The target was a bacterial SRPBCC domain-containing protein, possibly a single domain of a longer chain. Its site combined a largely hydrophobic helical surface with neighbouring strands and loops bearing glycines and exposed lysines.

Target sequence: MSTSYNENVKVEKLSASHRTIYTDIIIDATPEEVWSVLTDTASYRDWAVFLVDIQGEIKDKTKITVVFQINPRKTKLTTIEHTISVNEGKEFYWAEKGPGGIRDNHHFKVESTGDGKTRFIQSDEIMKGITWLAGGNLSKIYAEGYQAFNRNLKAEVERRFTS

Starting design, a 71-residue minibinder: NPEIRRLFERLSASDLGREEEARIIRRILREFRRQNGGTMSDEEIEDLRFAFAVNFDDEAEELLEEVLAEQ

Predicted starting complex, target first:
Amino acid sequence: MSTSYNENVKVEKLSASHRTIYTDIIIDATPEEVWSVLTDTASYRDWAVFLVDIQGEIKDKTKITVVFQINPRKTKLTTIEHTISVNEGKEFYWAEKGPGGIRDNHHFKVESTGDGKTRFIQSDEIMKGITWLAGGNLSKIYAEGYQAFNRNLKAEVERRFTS
Amino acid sequence: NPEIRRLFERLSASDLGREEEARIIRRILREFRRQNGGTMSDEEIEDLRFAFAVNFDDEAEELLEEVLAEQ
């Protein structure tokens, strides 16, 4: 039996060298509960995919190390240091250069739905560097990876708080 | 650069043998060097590796490394 998620995805090409990715999912928990799991980075090893690790604290204007497994069939990891911006309880993001010289504007946001649930949003914007050559496939990879992360975050939050 | 983009698309074709793929990779490297004054920096080579990892399979990545080693 297939499971249907209450989720959305939108990938837009603004130009050959500029793409945006939007994903969201509804999580049956409060924004505070979702935020507590999202920022519990020590637990990522137990549930997180695609973005498999965040090393450091989720504090505004601090440096963290993010670890991606871009290809789930391989053990290769991509490790990047970022300075993050944090709106506590609401959002964290980074807007910095990553692999391929690509500038990456990557956001993680929790919003109340008004009925006791959360809309979790993971969005991104990629430009510059090798985007003109890699961006089409990269945005598809990112969209799928972000959805996989969102689904696993939903499962972990709901495991902790709704059973 | 439309020529590099065209060569990337040609490399995706399933009708290529390994020797043809290597020739296309050498052409891609030549085009990058031409655009950048005759050379590629370590950063540009890493950017190309990333583009290969995103667009192609392991065998193409390995072939890129073989061609780079010829240089």

All structures and binding effects described here were computed, and none was measured.

In the starting model, the binder's first two helices met the target's Trp132 and Leu133. Helix 3 ran past target Pro99, Gly100, Asn137 and Leu138, while acidic side chains on helices 3 and 4 paired with target Lys97 and Lys74. Each round made swaps in the binder's best version so far, the template, and was judged against it.

The first round, Arg10Glu + Asp47Asn, was predicted to strengthen binding, and both swaps entered the template. Position 10, on helix 1, had no lasting contact with the target in either form. On helix 3, Asp47 had rested against target Gly100 and Ile130; Asn47 stayed there and added hydrogen bonds to the backbone of Gly100 and Gly101. An amide can donate as well as accept hydrogen bonds, which may suit exposed backbone, although the swaps were not tested separately.

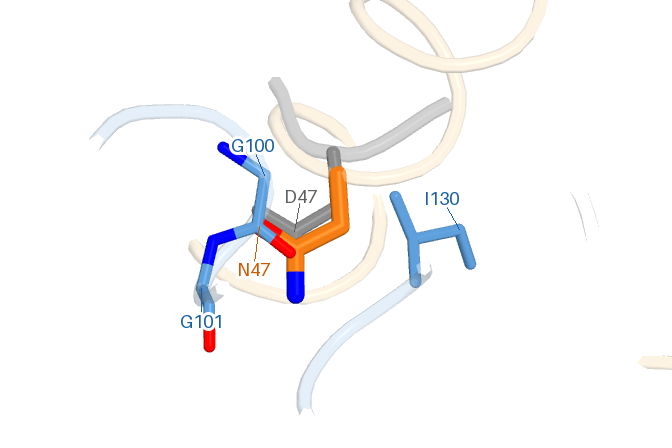
Asp47Asn beside target Gly100, Gly101 and Ile130, with the old side chain gray, the new one orange and target residues blue. These views use one predicted model apiece and draw its polar contacts as dashes; the discussion ignores those that don't recur across predictions.

Asn55Val, on helix 3, also strengthened predicted binding and was kept. The asparagine had hydrogen-bonded to target Asn137 and the backbone of Leu133, whereas valine simply leaned against Asn137. Nearby contacts rearranged, with binder Phe50 reaching target Ile70 and the backbone of binder Ala53 bonding to target Lys74. A better seating of the helix may have outweighed the lost hydrogen bonds.

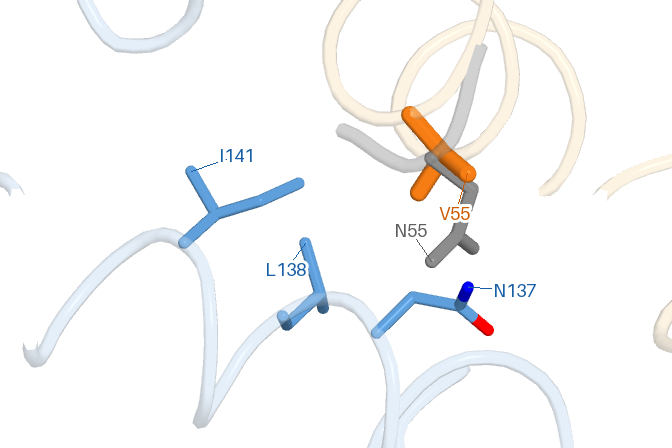
Asn55Val near target Asn137, Leu138 and Ile141, with the old binder superimposed on the new pose.

Next came Gln35Arg + Phe50Trp, which was predicted to strengthen binding and became the template. On helix 2, Arg35 lay against target Trp132, where glutamine had made no stable contact. Trp50 retained the phenylalanine's contacts with target Ile70, Pro99, Gly100 and Leu138, and also touched and hydrogen-bonded to Thr78. Both were plausible contributors, since arginine stacks well on aromatic rings and an indole offers a donor that phenylalanine lacks.

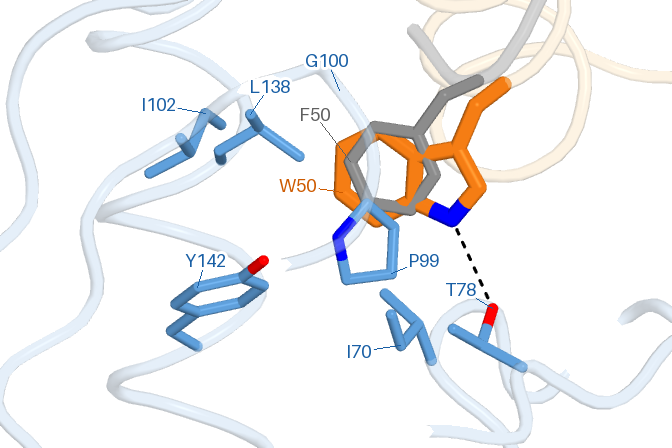
Phe50Trp among target Ile70, Thr78, Pro99, Gly100 and Leu138.

Ala53Asp left predicted binding about the same, so the template stood. This helix 3 residue kept its backbone hydrogen bond to target Lys74 and traded contact with Lys76 for a salt bridge to Lys74. An exposed ion pair may barely repay the cost of displacing water.

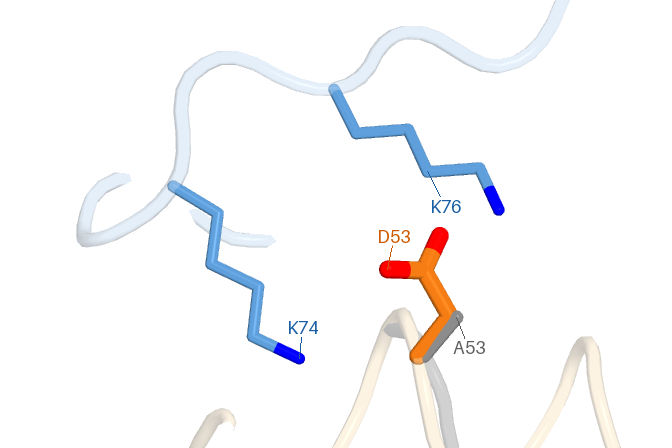
Ala53Asp beside target Lys74 and Lys76.

The fifth round, Asn47Asp + Glu61Ala, was predicted to weaken binding and was set aside. Asp47 still bonded to the backbone of target Gly101, but no longer to Gly100. On helix 4, Ala61 gave up the glutamate's salt bridge with target Lys74. Either loss could have been responsible.

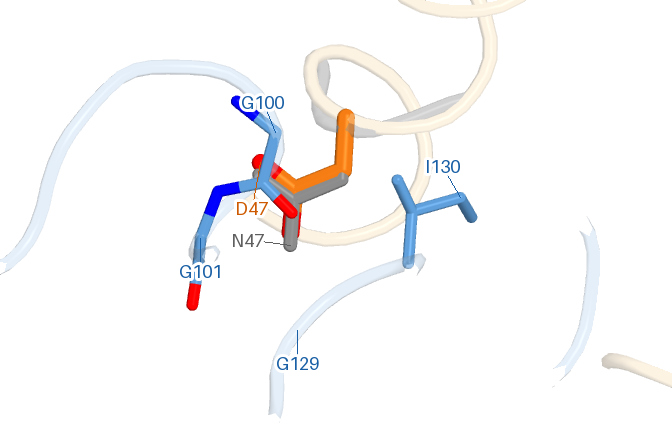
Asn47Asp near target Gly100, Gly101 and Ile130.

Predicted binding also weakened with Phe32His + Asp58Pro. On helix 2, Phe32 had touched both target Ile130 and Trp132, but the smaller, more polar histidine reached only Trp132. On helix 4, Pro58 lay against target Lys74 without the aspartate's salt bridge. A new ion pair between binder Asp57 and target Arg73 evidently did not compensate.

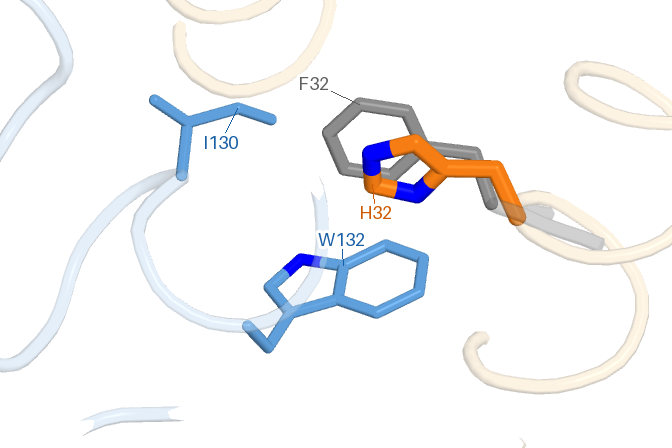
Phe32His beside target Ile130 and Trp132.

Glu43Asp + Val55Thr, both on helix 3, was predicted to weaken binding. Asp43 kept the negative charge but lost the salt bridge to target Lys97, presumably for lack of reach. Val55 had been touching target Asn137 and Leu138, while the more polar threonine touched only Asn137. The cost could not be assigned to one swap.

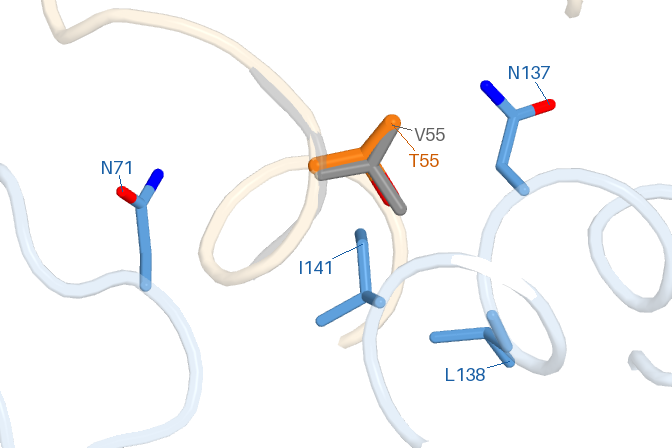
Val55Thr near target Asn137, Leu138 and Ile141.

With Phe8Ala + Phe32Ile, the prediction was again for weaker binding. On helix 1, Phe8 had covered target Leu133, Ala134 and Asn137, whereas alanine only grazed Leu133. Ile32 held on to target Trp132 but lost Ile130. Both replacements were nonpolar, suggesting that size and shape mattered too.

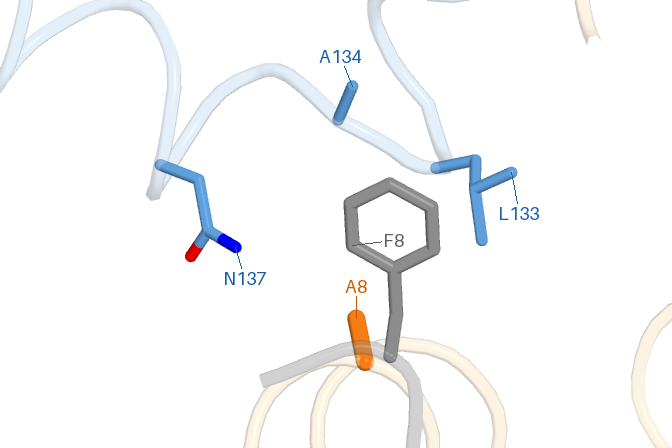
Phe8Ala facing target Leu133, Ala134 and Asn137.

Asp57Thr made no appreciable difference to predicted binding and was not adopted. The residue sat in the loop between helices 3 and 4, and either side chain merely brushed target Lys74. Its charge seemed to contribute little.

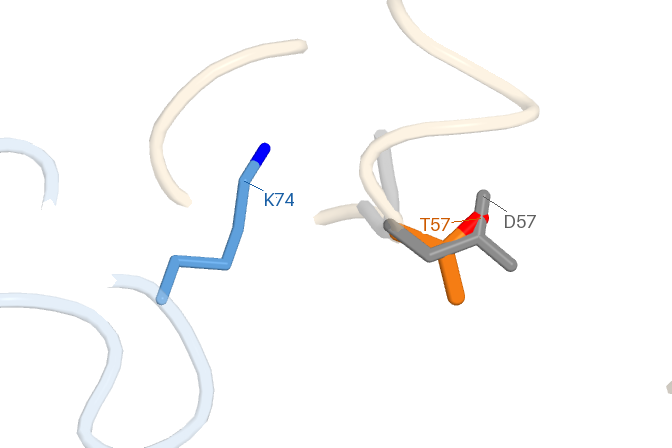
Asp57Thr near target Lys74.

In the tenth round, Phe8Glu was predicted to weaken binding. Glutamate remained against target Ala134 and Asn137 and gained hydrogen bonds to the backbone of Gly136 and Asn137, but lost the ring's contact with Leu133. The new bonds probably could not make up for putting a charge on a largely hydrophobic patch.

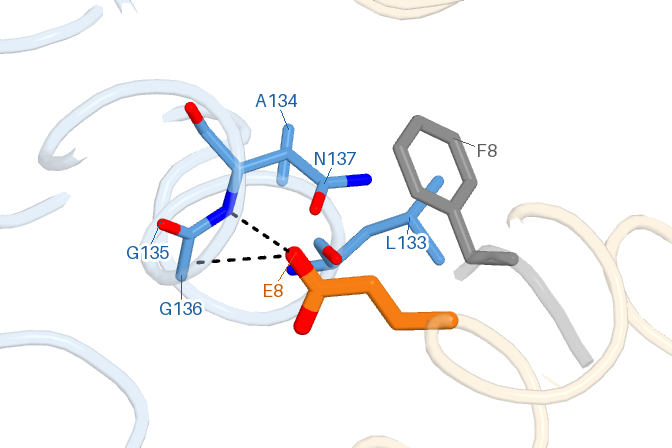
Phe8Glu alongside target Leu133, Ala134, Gly136 and Asn137.

Arg5Val, on helix 1, was predicted to strengthen binding and went into the template. Arginine had touched target Ala16, Trp132 and Leu133, but had also brought its positive charge close to target Lys13. Valine touched only Trp132. Relief of that repulsion was the likeliest explanation for a gain made with less contact.

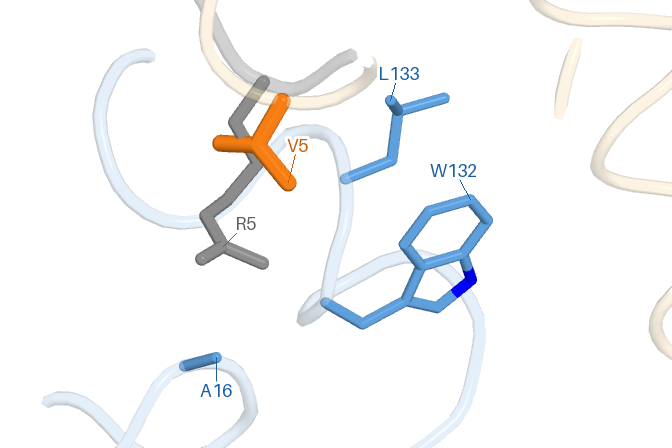
Arg5Val near target Ala16, Trp132 and Leu133.

The reversion Trp50Phe weakened predicted binding, so tryptophan stayed. Phenylalanine still met target Ile70, Pro99 and Gly100, but lost Leu138 and all contact with Thr78, including the hydrogen bond. Made alone, this swap showed that the model preferred tryptophan here, probably for both its bulk and its ring NH.

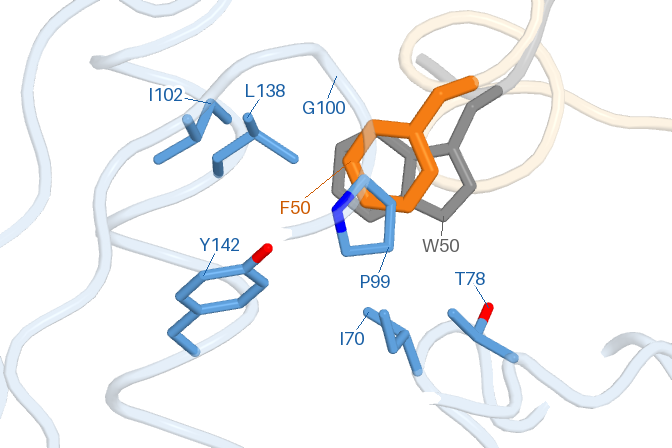
Trp50Phe among target Ile70, Thr78, Pro99, Gly100 and Leu138.

Ala53Asp, tried on the updated template, again left predicted binding essentially unchanged and was not kept. This time aspartate formed salt bridges with both target Lys74 and Lys76 while preserving the alanine's contacts. However, binder Val54 lost its backbone hydrogen bond to target Asn71, which may have offset any benefit.

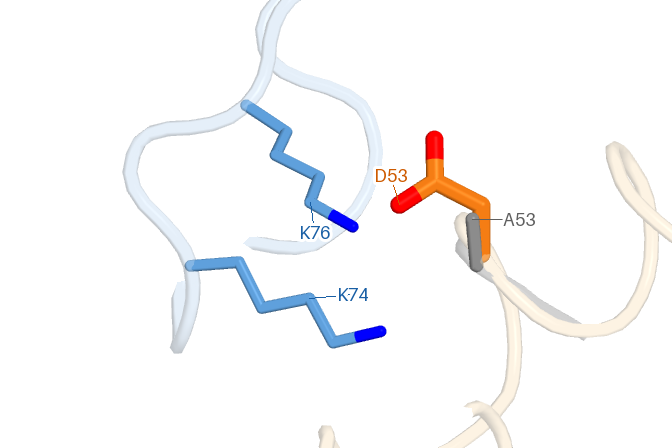
Ala53Asp with target Lys74 and Lys76.

Weaker binding was predicted for Phe8Tyr + Phe32Tyr. Tyr8 kept target Leu133 and Ala134 but lost Asn137, while Tyr32 kept Ile130 and Trp132 but lost Leu133. Neither hydroxyl found a hydrogen-bonding partner on the target, so the added polarity and length apparently fitted poorly at one or both positions.

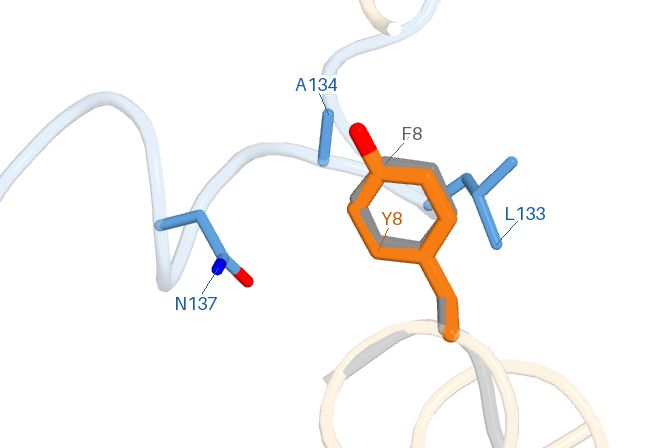
Phe8Tyr facing target Leu133, Ala134 and Asn137.

Asp58Val + Glu61Arg was likewise predicted to weaken binding. Both original acids had formed salt bridges with target Lys74, which their replacements hardly reached, and the backbone bond from binder Ala53 to that lysine disappeared too. Replacing a negative patch with a positive one plausibly loosened this end of the interface.

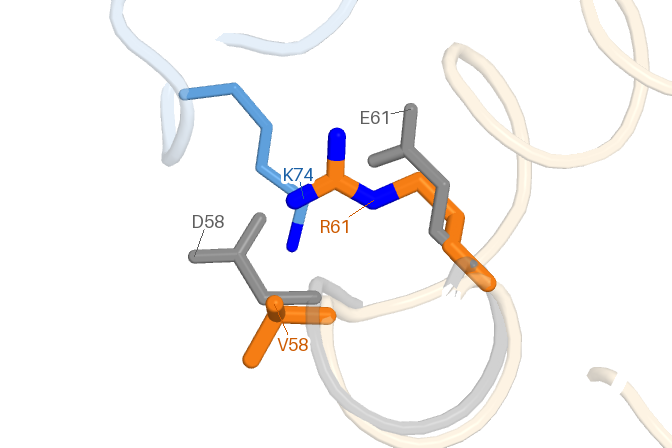
Asp58Val + Glu61Arg near target Lys74.

Phe56Tyr, in the loop after helix 3, weakened predicted binding. The residue kept its backbone hydrogen bond to target Lys74 and added another to Asn71, so the interface contacts did not explain the result.

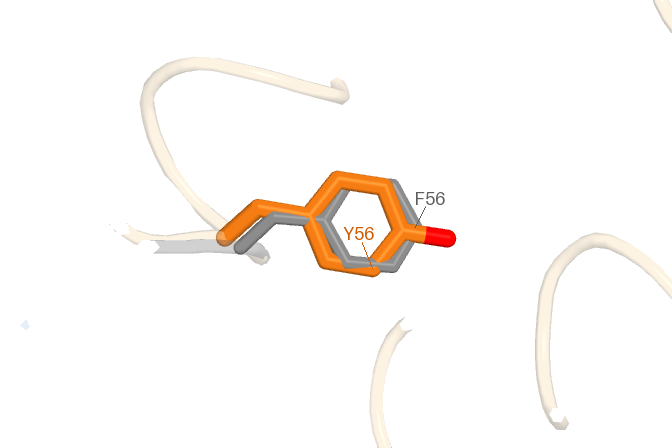
Phe56Tyr, with no target residue close enough to be drawn.

Ala53Ser was about neutral for predicted binding, and alanine stayed. Serine made the same backbone bond to target Lys74 and the same contact with Lys76. As with aspartate, the result suggested a position that worked mainly through its backbone.

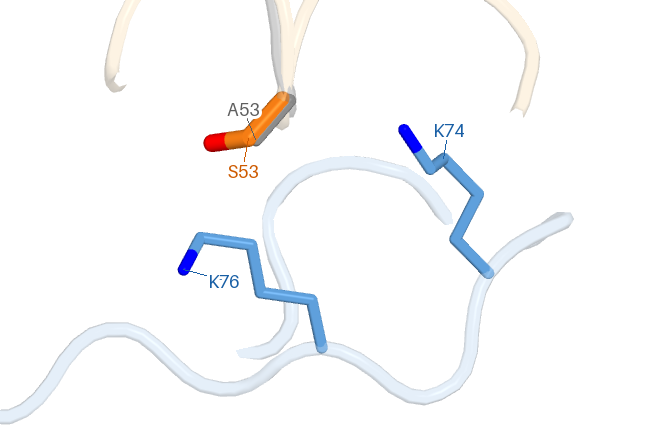
Ala53Ser beside target Lys74 and Lys76.

Ile4Phe + Arg35Tyr was predicted to weaken binding sharply. Positions 4 and 35, on helices 1 and 2, touched target Trp132 both before and after. However, binder Val5 lost contact with Trp132, and binder Phe32 with target Leu133. The added rings may have crowded the tryptophan's surroundings, though the contacts did not fully explain so large a drop.

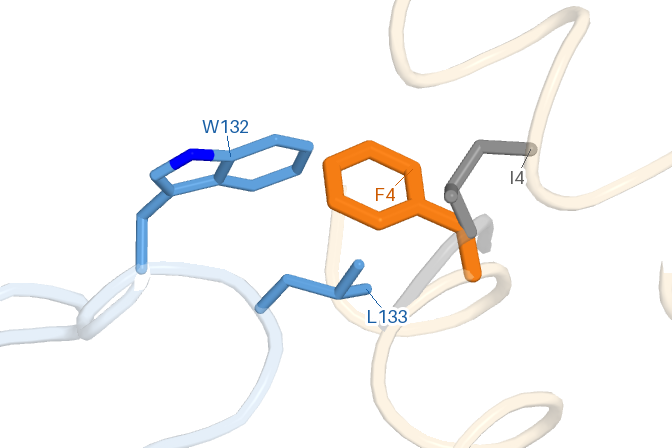
Ile4Phe near target Trp132 and Leu133.

The best design was therefore the template from round eleven, carrying Arg5Val + Arg10Glu + Gln35Arg + Asp47Asn + Phe50Trp + Asn55Val. It was predicted to bind far more strongly than the starting design, with a confidently modelled interface.

Final sequence: NPEIVRLFEELSASDLGREEEARIIRRILREFRRRNGGTMSDEEIENLRWAFAVVFDDEAEELLEEVLAEQ

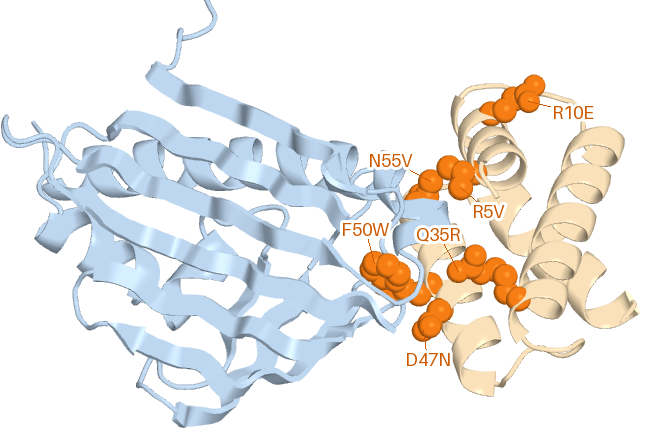
The final complex, with the target pale blue, the binder pale orange and side chains that differ from the start shown as orange spheres.

For this target, the predictions favored a close-fitting, mostly nonpolar cover over Ile130, Trp132 and Leu133, supplied by binder Ile4, Val5, Phe8 and Phe32, with Arg35 alongside the tryptophan. On helix 3, they favored tryptophan at 50, reaching target Thr78, and valine at 55, against target Asn137. The better designs also had asparagine at 47 for the target's glycine loop, glutamate at 43 for Lys97, and acids at 58 and 61 for Lys74, although these were only tested in paired swaps. Binder positions 53 and 57 tolerated the small substitutions tried.

The predictions argued against positive charge at binder position 5, glutamate at 8, tyrosine at 56, joint replacement of the phenylalanines at 8 and 32, and especially aromatic rings at 4 and 35 together. Extra hydrogen bonds or salt bridges did not reliably improve predicted binding, and they were a poor trade when they cost the hydrophobic fit.